The binder covered a mixed surface on the bacterial UPF0310 protein HOP07_05750: one face of a helix, flanked by loops bearing methionines, phenylalanines and polar side chains. The effects described here, like the structures, came from a predictive model, and real binding may differ.

Target sequence: MRYWLGVVSKEHVLIGKMEGFAQVCHGKRAPLAQMKKDDWLIYYSPGNKMGKSDLQAFTAIGRVPDDHVFQFKMFENFIPYRRKINYKLAKEVSLLSIKSKLEFTQEKNWGYQLRRGLVELSKEDYKTIANAMEVKLEDE

Starting binder, a 66-residue minibinder: SRLRRKLIFLFEQQAPDIFDEVDFKNSDITQEEFLELIMEKFKDVGPPQEALREFARERLSELFAQ

This is the structural model for those sequences.
Amino acid sequence: MRYWLGVVSKEHVLIGKMEGFAQVCHGKRAPLAQMKKDDWLIYYSPGNKMGKSDLQAFTAIGRVPDDHVFQFKMFENFIPYRRKINYKLAKEVSLLSIKSKLEFTQEKNWGYQLRRGLVELSKEDYKTIANAMEVKLEDE
Amino acid sequence: SRLRRKLIFLFEQQAPDIFDEVDFKNSDITQEEFLELIMEKFKDVGPPQEALREFARERLSELFAQ
């Protein structure tokens, strides 16, 4: 069981939650293909919209329910890859409020690593974020 | 709208590459010059060109206002 941190704007998160999917890293397949059934995904949103840094919060959390990676045609030449995500009820949490309790934020180049758009979390960092977000684990 | 949601994803997933090619904050580029770079990059992607231009202008106005 692995834990993932995806980096997208909040408006992206809200659309993905509404439709039950994840689309990351410029719509590429390889980042999504690393995930397995029963992995967890947390979204971190630097801003409310692309190019903004006015939020800096953990905005969603969900479970990967299967191993299926699929494409979705949005425009003729924009056909990004997606995965289904079972999103859980959770609170939005400011990074600042828990930054000192996180392992990954203590590394000098942690902000640069987030430019990759999808990174693996330690189990301890996952627990810290999930507890702060007050994740509601429903029957599955 | 459905078209606007698609444009949000297109801009977020594909427009950051344009920002990497142009140092937006340290450049002499104008908002209209940047808009034309966006329009050129996406000319063959598929969105209606007028809708793309309106959305791109809106988003650039928000960024230049920072």

The binder's first helix lay across this surface, a loop ran beside target residues F75 to N77, and the third helix reached the target's K49 to K52. Each replacement was made in the binder, on the best design so far, and judged against that design.

## Trial 1: Positions 13 and 47

Together, Q13->T in the first helix and P47->Y in the loop were predicted to weaken binding. Q13 had hydrogen-bonded to the backbone of target H26 and G27. The shorter threonine bonded to target Q23 instead, keeping its own backbone bond to H26. Tyrosine lay against target F75 as proline had. Lost reach at position 13 may have mattered, though neither replacement was tested alone.

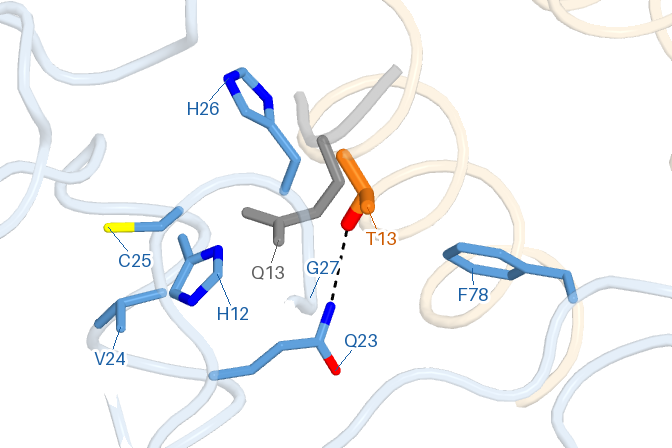
Q13->T near target Q23, H26 and G27, with the old side chain in gray, the new in orange and target residues in blue. Dashes in these pictures mark polar contacts in a single prediction; the text counts only contacts that most of the models share.

## Trial 2: Positions 7 and 12

L7->I with E12->K was expected to reduce affinity sharply. L7 had touched target F75, while E12 had hydrogen-bonded to target S9 and H12. The variant could not be placed reliably on the target. Lysine cannot accept hydrogen bonds as glutamate does, which offered one possible explanation.

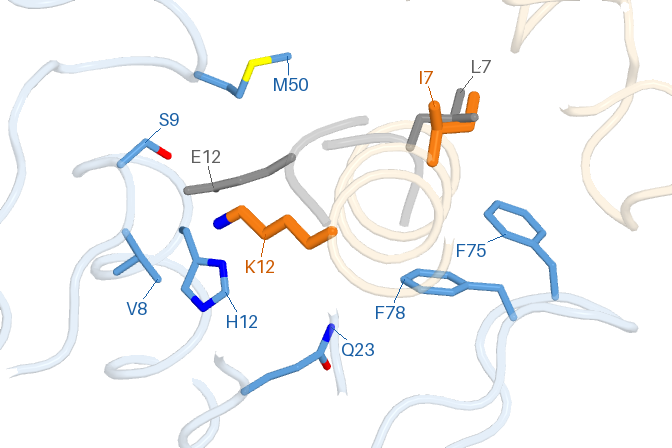
E12->K and L7->I, overlaid on the earlier pose, near target S9, H12 and F75.

## Trial 3: Positions 5 and 62

R5->H and E62->N left predicted binding essentially unchanged. Histidine kept contact with target I15 but lost arginine's salt bridge to target E19. In the third helix, asparagine gave up the salt bridge to target K49 and only grazed K49 and K52. Both bridges seemed dispensable, as ion pairs exposed to water often are. The earlier design was kept.

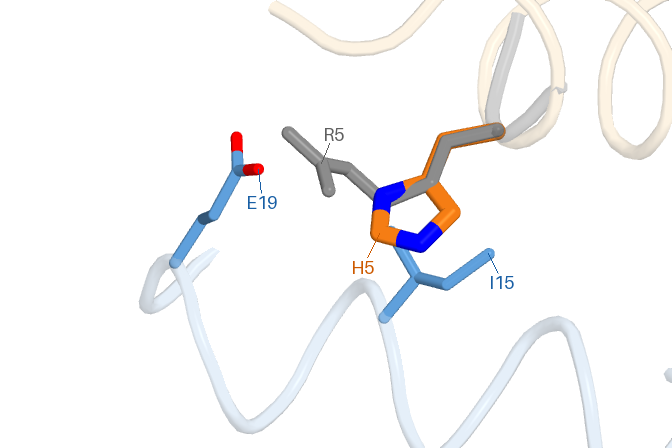
R5->H beside target I15 and E19.

## Trial 4: Positions 3 and 8

A large drop in affinity was expected from L3->V with I8->N. L3 had rested on target F75, and I8 on target E11 and I15. No dependable model of the complex emerged. Shortening one hydrophobic side chain and making the other polar may have loosened the first helix's hold.

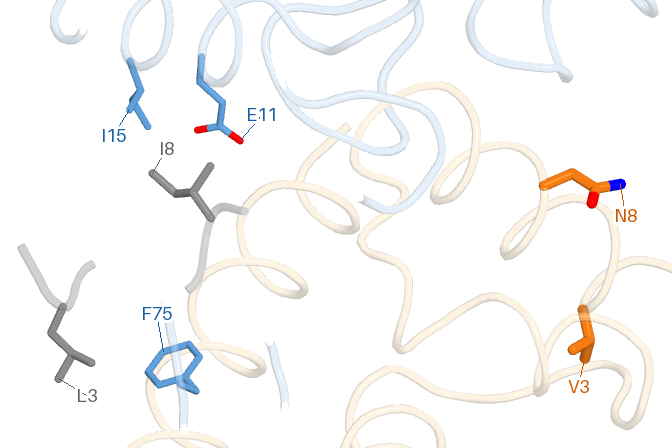
I8->N and L3->V, superimposed on the earlier pose, with target E11, I15 and F75.

## Trial 5: Positions 9 and 45

The pair F9->W and V45->A was predicted to weaken binding greatly. F9 had nestled among target H12, I15, F21, Q23 and M74. The larger tryptophan reached G16 but lost F21, suggesting a poorer fit. In the binder's loop, alanine lost valine's contact with target F75 and its backbone hydrogen bond to E76. Either replacement could have been responsible.

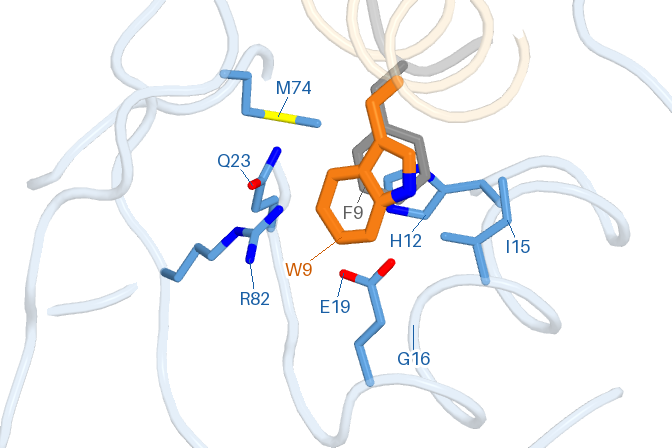
F9->W among target H12, I15, G16, Q23 and M74.

## Trial 6: Positions 9 and 17

Expected affinity fell with F9->G and D17->N. Glycine, which has no side chain and also destabilizes helices, left the pocket around target H12, Q23 and M74 nearly empty. Position 17 only brushed target H26 before and after, so the missing ring was the likelier cause.

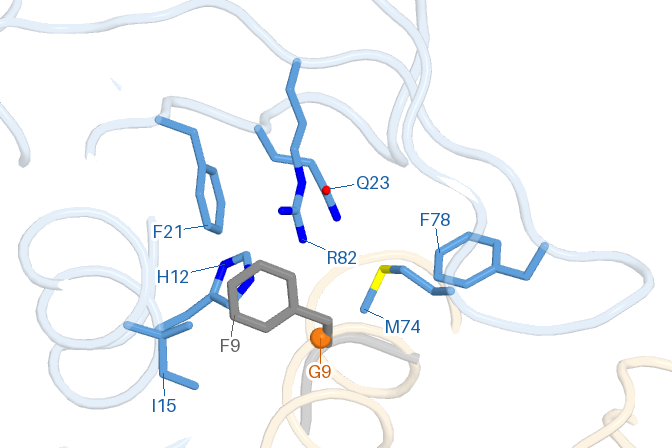
F9->G amid target H12, I15, F21, Q23 and M74.

## Trial 7: Positions 12 and 59

E12->R combined with R59->K was predicted to weaken binding severely. E12 had bonded to target S9 and H12, and R59, in the third helix, had formed a salt bridge with target E11. The variant's placement was too uncertain to read new contacts. Lysine preserved the charge at 59, so suspicion fell more on the charge reversal at 12.

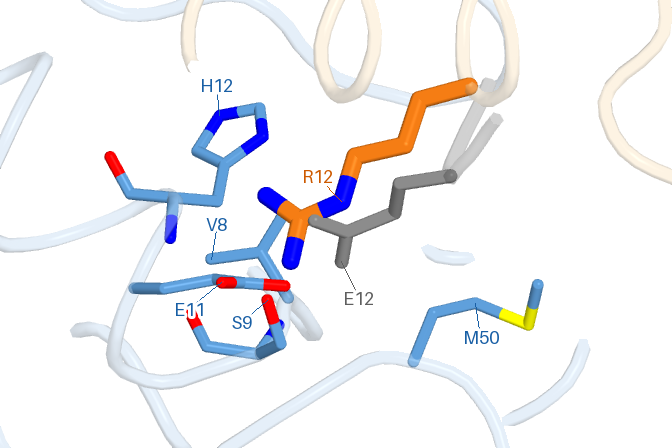
E12->R, laid onto the earlier pose, near target S9, H12 and M50.

## Trial 8: Positions 10 and 12

L10->A and E12->D were expected to reduce affinity. Alanine still touched target F75 and F78, though with less hydrophobic surface to offer. Aspartate kept the hydrogen bonds to the side chains of target S9 and H12 but, being one carbon shorter, lost the bond to S9's backbone and the contact with V8. The acid appeared to preserve the binding mode, with length perhaps refining the fit.

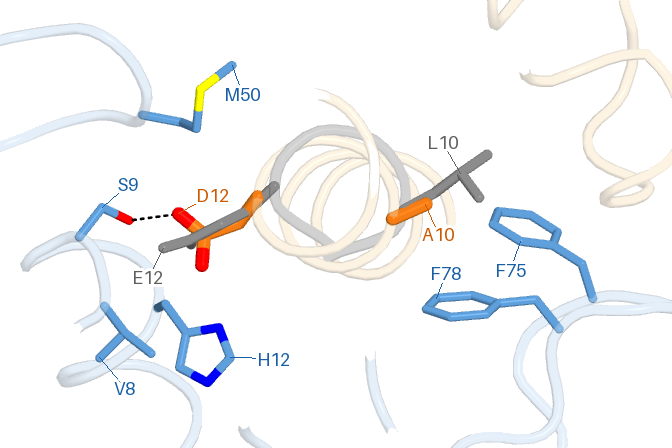
E12->D and L10->A with target V8, S9, H12, F75 and F78.

## Trial 9: Positions 44 and 59

Weaker binding was predicted for D44->H with R59->H. Position 44 kept its backbone hydrogen bond to target N77. Histidine at 59 touched target M50 and bonded to its backbone, but lost arginine's salt bridge to target E11. That bridge may have been worth more than the new contacts.

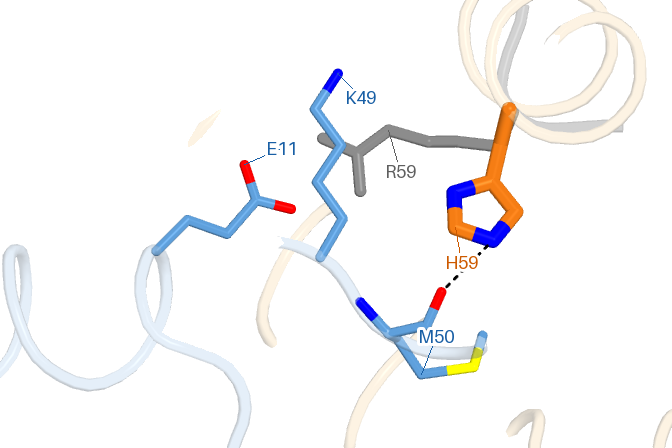
R59->H near target E11, K49 and M50.

## Trial 10: Positions 6 and 13

K6->A together with Q13->F was predicted to strengthen binding. Alanine still touched target M74 and F75, without lysine's hydrogen bond to the M74 backbone. Phenylalanine gave up glutamine's side-chain hydrogen bonds but fitted against target H12, Q23, H26, G27 and F78, and binder F9 now reached F78 too. Broader aromatic packing plausibly outweighed the lost bonds, although helix-favoring alanine could also have helped. Both replacements were carried forward.

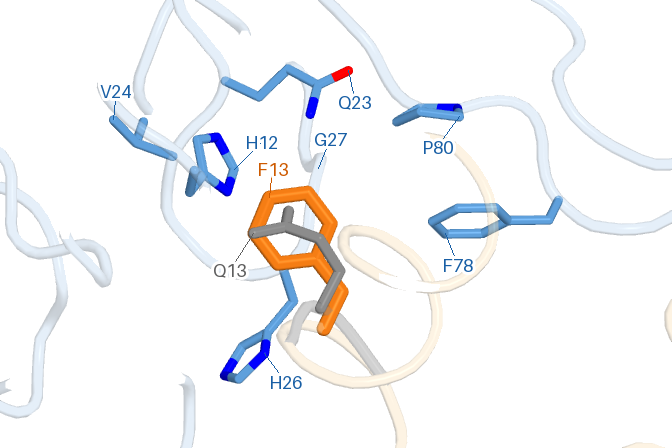
Q13->F among target H12, Q23, H26, G27 and F78.

## Trial 11: Positions 10 and 45

L10->M and V45->R lowered the expected affinity. Methionine met target F75 and F78 just as leucine had. Arginine, like alanine earlier, lost valine's contact with target F75 and its backbone bond to E76. A compact, branched side chain may have been what held this loop against the target.

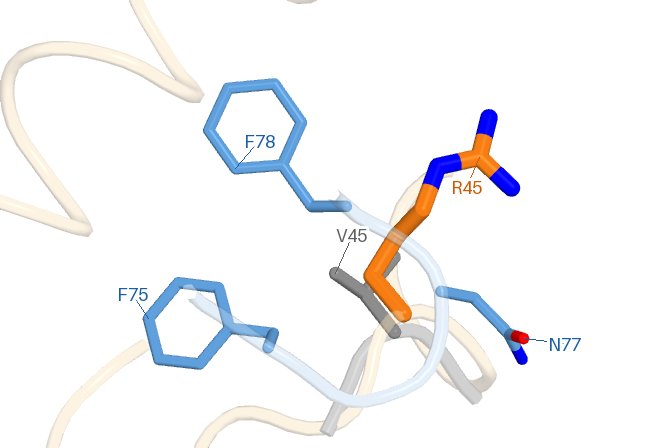
V45->R beside target F75, N77 and F78.

## Trial 12: Positions 6 and 12

With A6->R and E12->N, binding was predicted to weaken markedly, and no trustworthy arrangement of the complex was found. A6 had sat against target M74 and F75, but the starting design had accommodated a long cation there. The likelier problem was therefore asparagine, shorter than glutamate and uncharged, facing target S9 and H12.

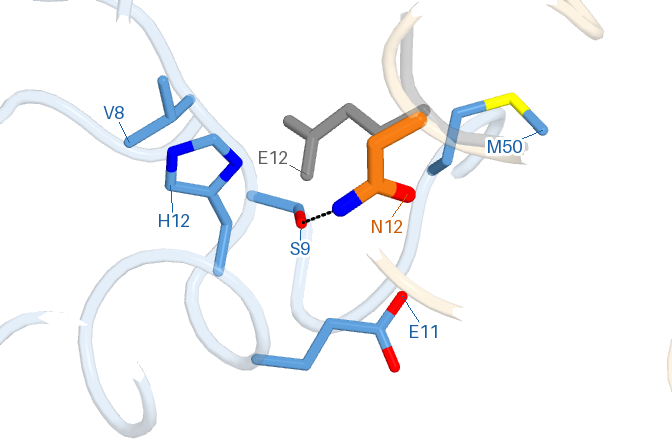
E12->N near target S9, H12 and M50.

## Trial 13: Positions 10 and 44

L10->W paired with D44->T was expected to reduce affinity. Tryptophan retained leucine's contacts with target F75 and F78, but position 44 lost its backbone bond to target N77, and binder V45 slipped away from F75 and E76. Either the bulky ring or the threonine could have displaced the loop.

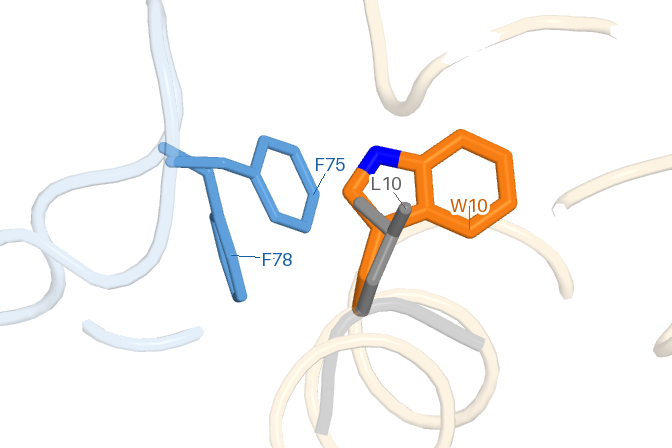
L10->W against target F75 and F78.

## Trial 14: Positions 13 and 59

Predicted binding weakened drastically with F13->I and R59->K, and the binder's position became uncertain. Branched isoleucine probably could not reproduce the flat ring's fit against target H12, H26 and F78. However, lysine might also have bridged to target E11 less well than arginine, and it had appeared in another sharply weakened variant.

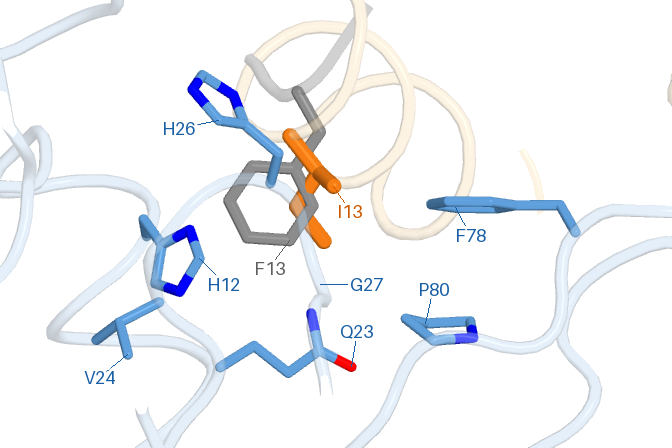
F13->I among target H12, Q23, H26 and F78.

## Trial 15: Position 62

On its own, E62->F was expected to enhance affinity. Glutamate had formed a salt bridge with target K49. Phenylalanine instead lay against K49 and K52, and its backbone hydrogen-bonded to K52. Lysine's long hydrocarbon stem makes a good partner for a ring, which may explain a gain that the small asparagine had not delivered. The replacement was kept.

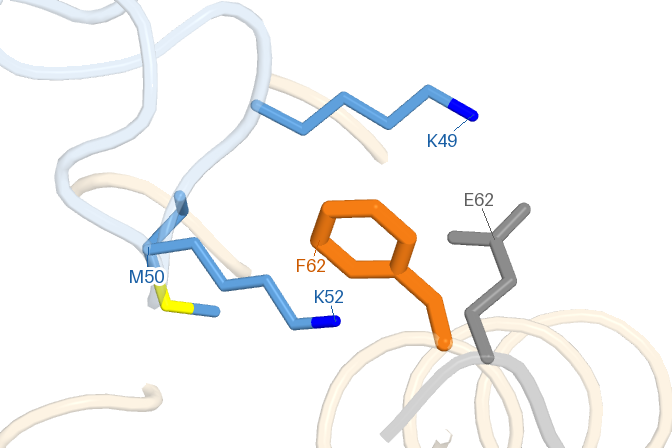
E62->F beside target K49, M50 and K52.

## Trial 16: Positions 11 and 21

F11->W and E21->Q were predicted to strengthen binding. Tryptophan rested on target M50 as phenylalanine had, and binder E12 regained a contact with M50 lost in the previous trial. Position 21 had no stable contact with the target in either form. The larger ring may have covered the methionine better, though the contacts did not settle the cause. Both replacements were retained.

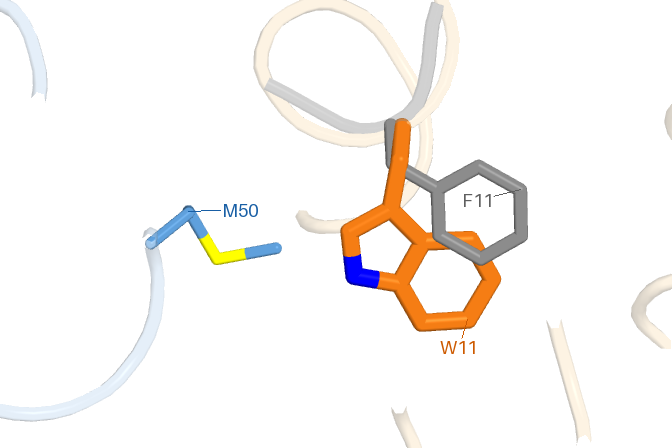
F11->W next to target M50.

## The final design

The best design overall carried K6->A, F11->W, Q13->F, E21->Q and E62->F, and was predicted to bind far more strongly than the starting one.

Final sequence: SRLRRALIFLWEFQAPDIFDQVDFKNSDITQEEFLELIMEKFKDVGPPQEALREFARERLSFLFAQ

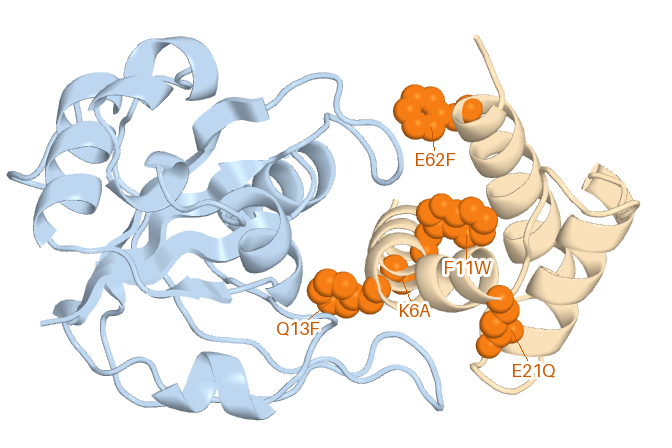
The final complex, with the target in pale blue, the binder in pale orange and side chains that differ from the start as orange spheres.

The predictions favored a first helix with glutamate at binder position 12, facing target S9 and H12, and phenylalanines at 9 and 13, filling the surface from I15 to F78. Around these, they favored hydrophobic residues at 3, 7 and 8, alanine at 6, leucine at 10, and tryptophan at 11 over target M50. Elsewhere they preferred aspartate at 44 and valine at 45 along target F75 to N77, arginine at 59 for target E11, and phenylalanine at 62 against target K49 and K52.

Most of these preferences were inferred from paired replacements, with only position 62 isolated. Within that limit, the predictions argued against removing or reversing the charge at 12, enlarging or deleting the ring at 9, placing threonine or isoleucine at 13, and disturbing the loop's backbone hydrogen bonds.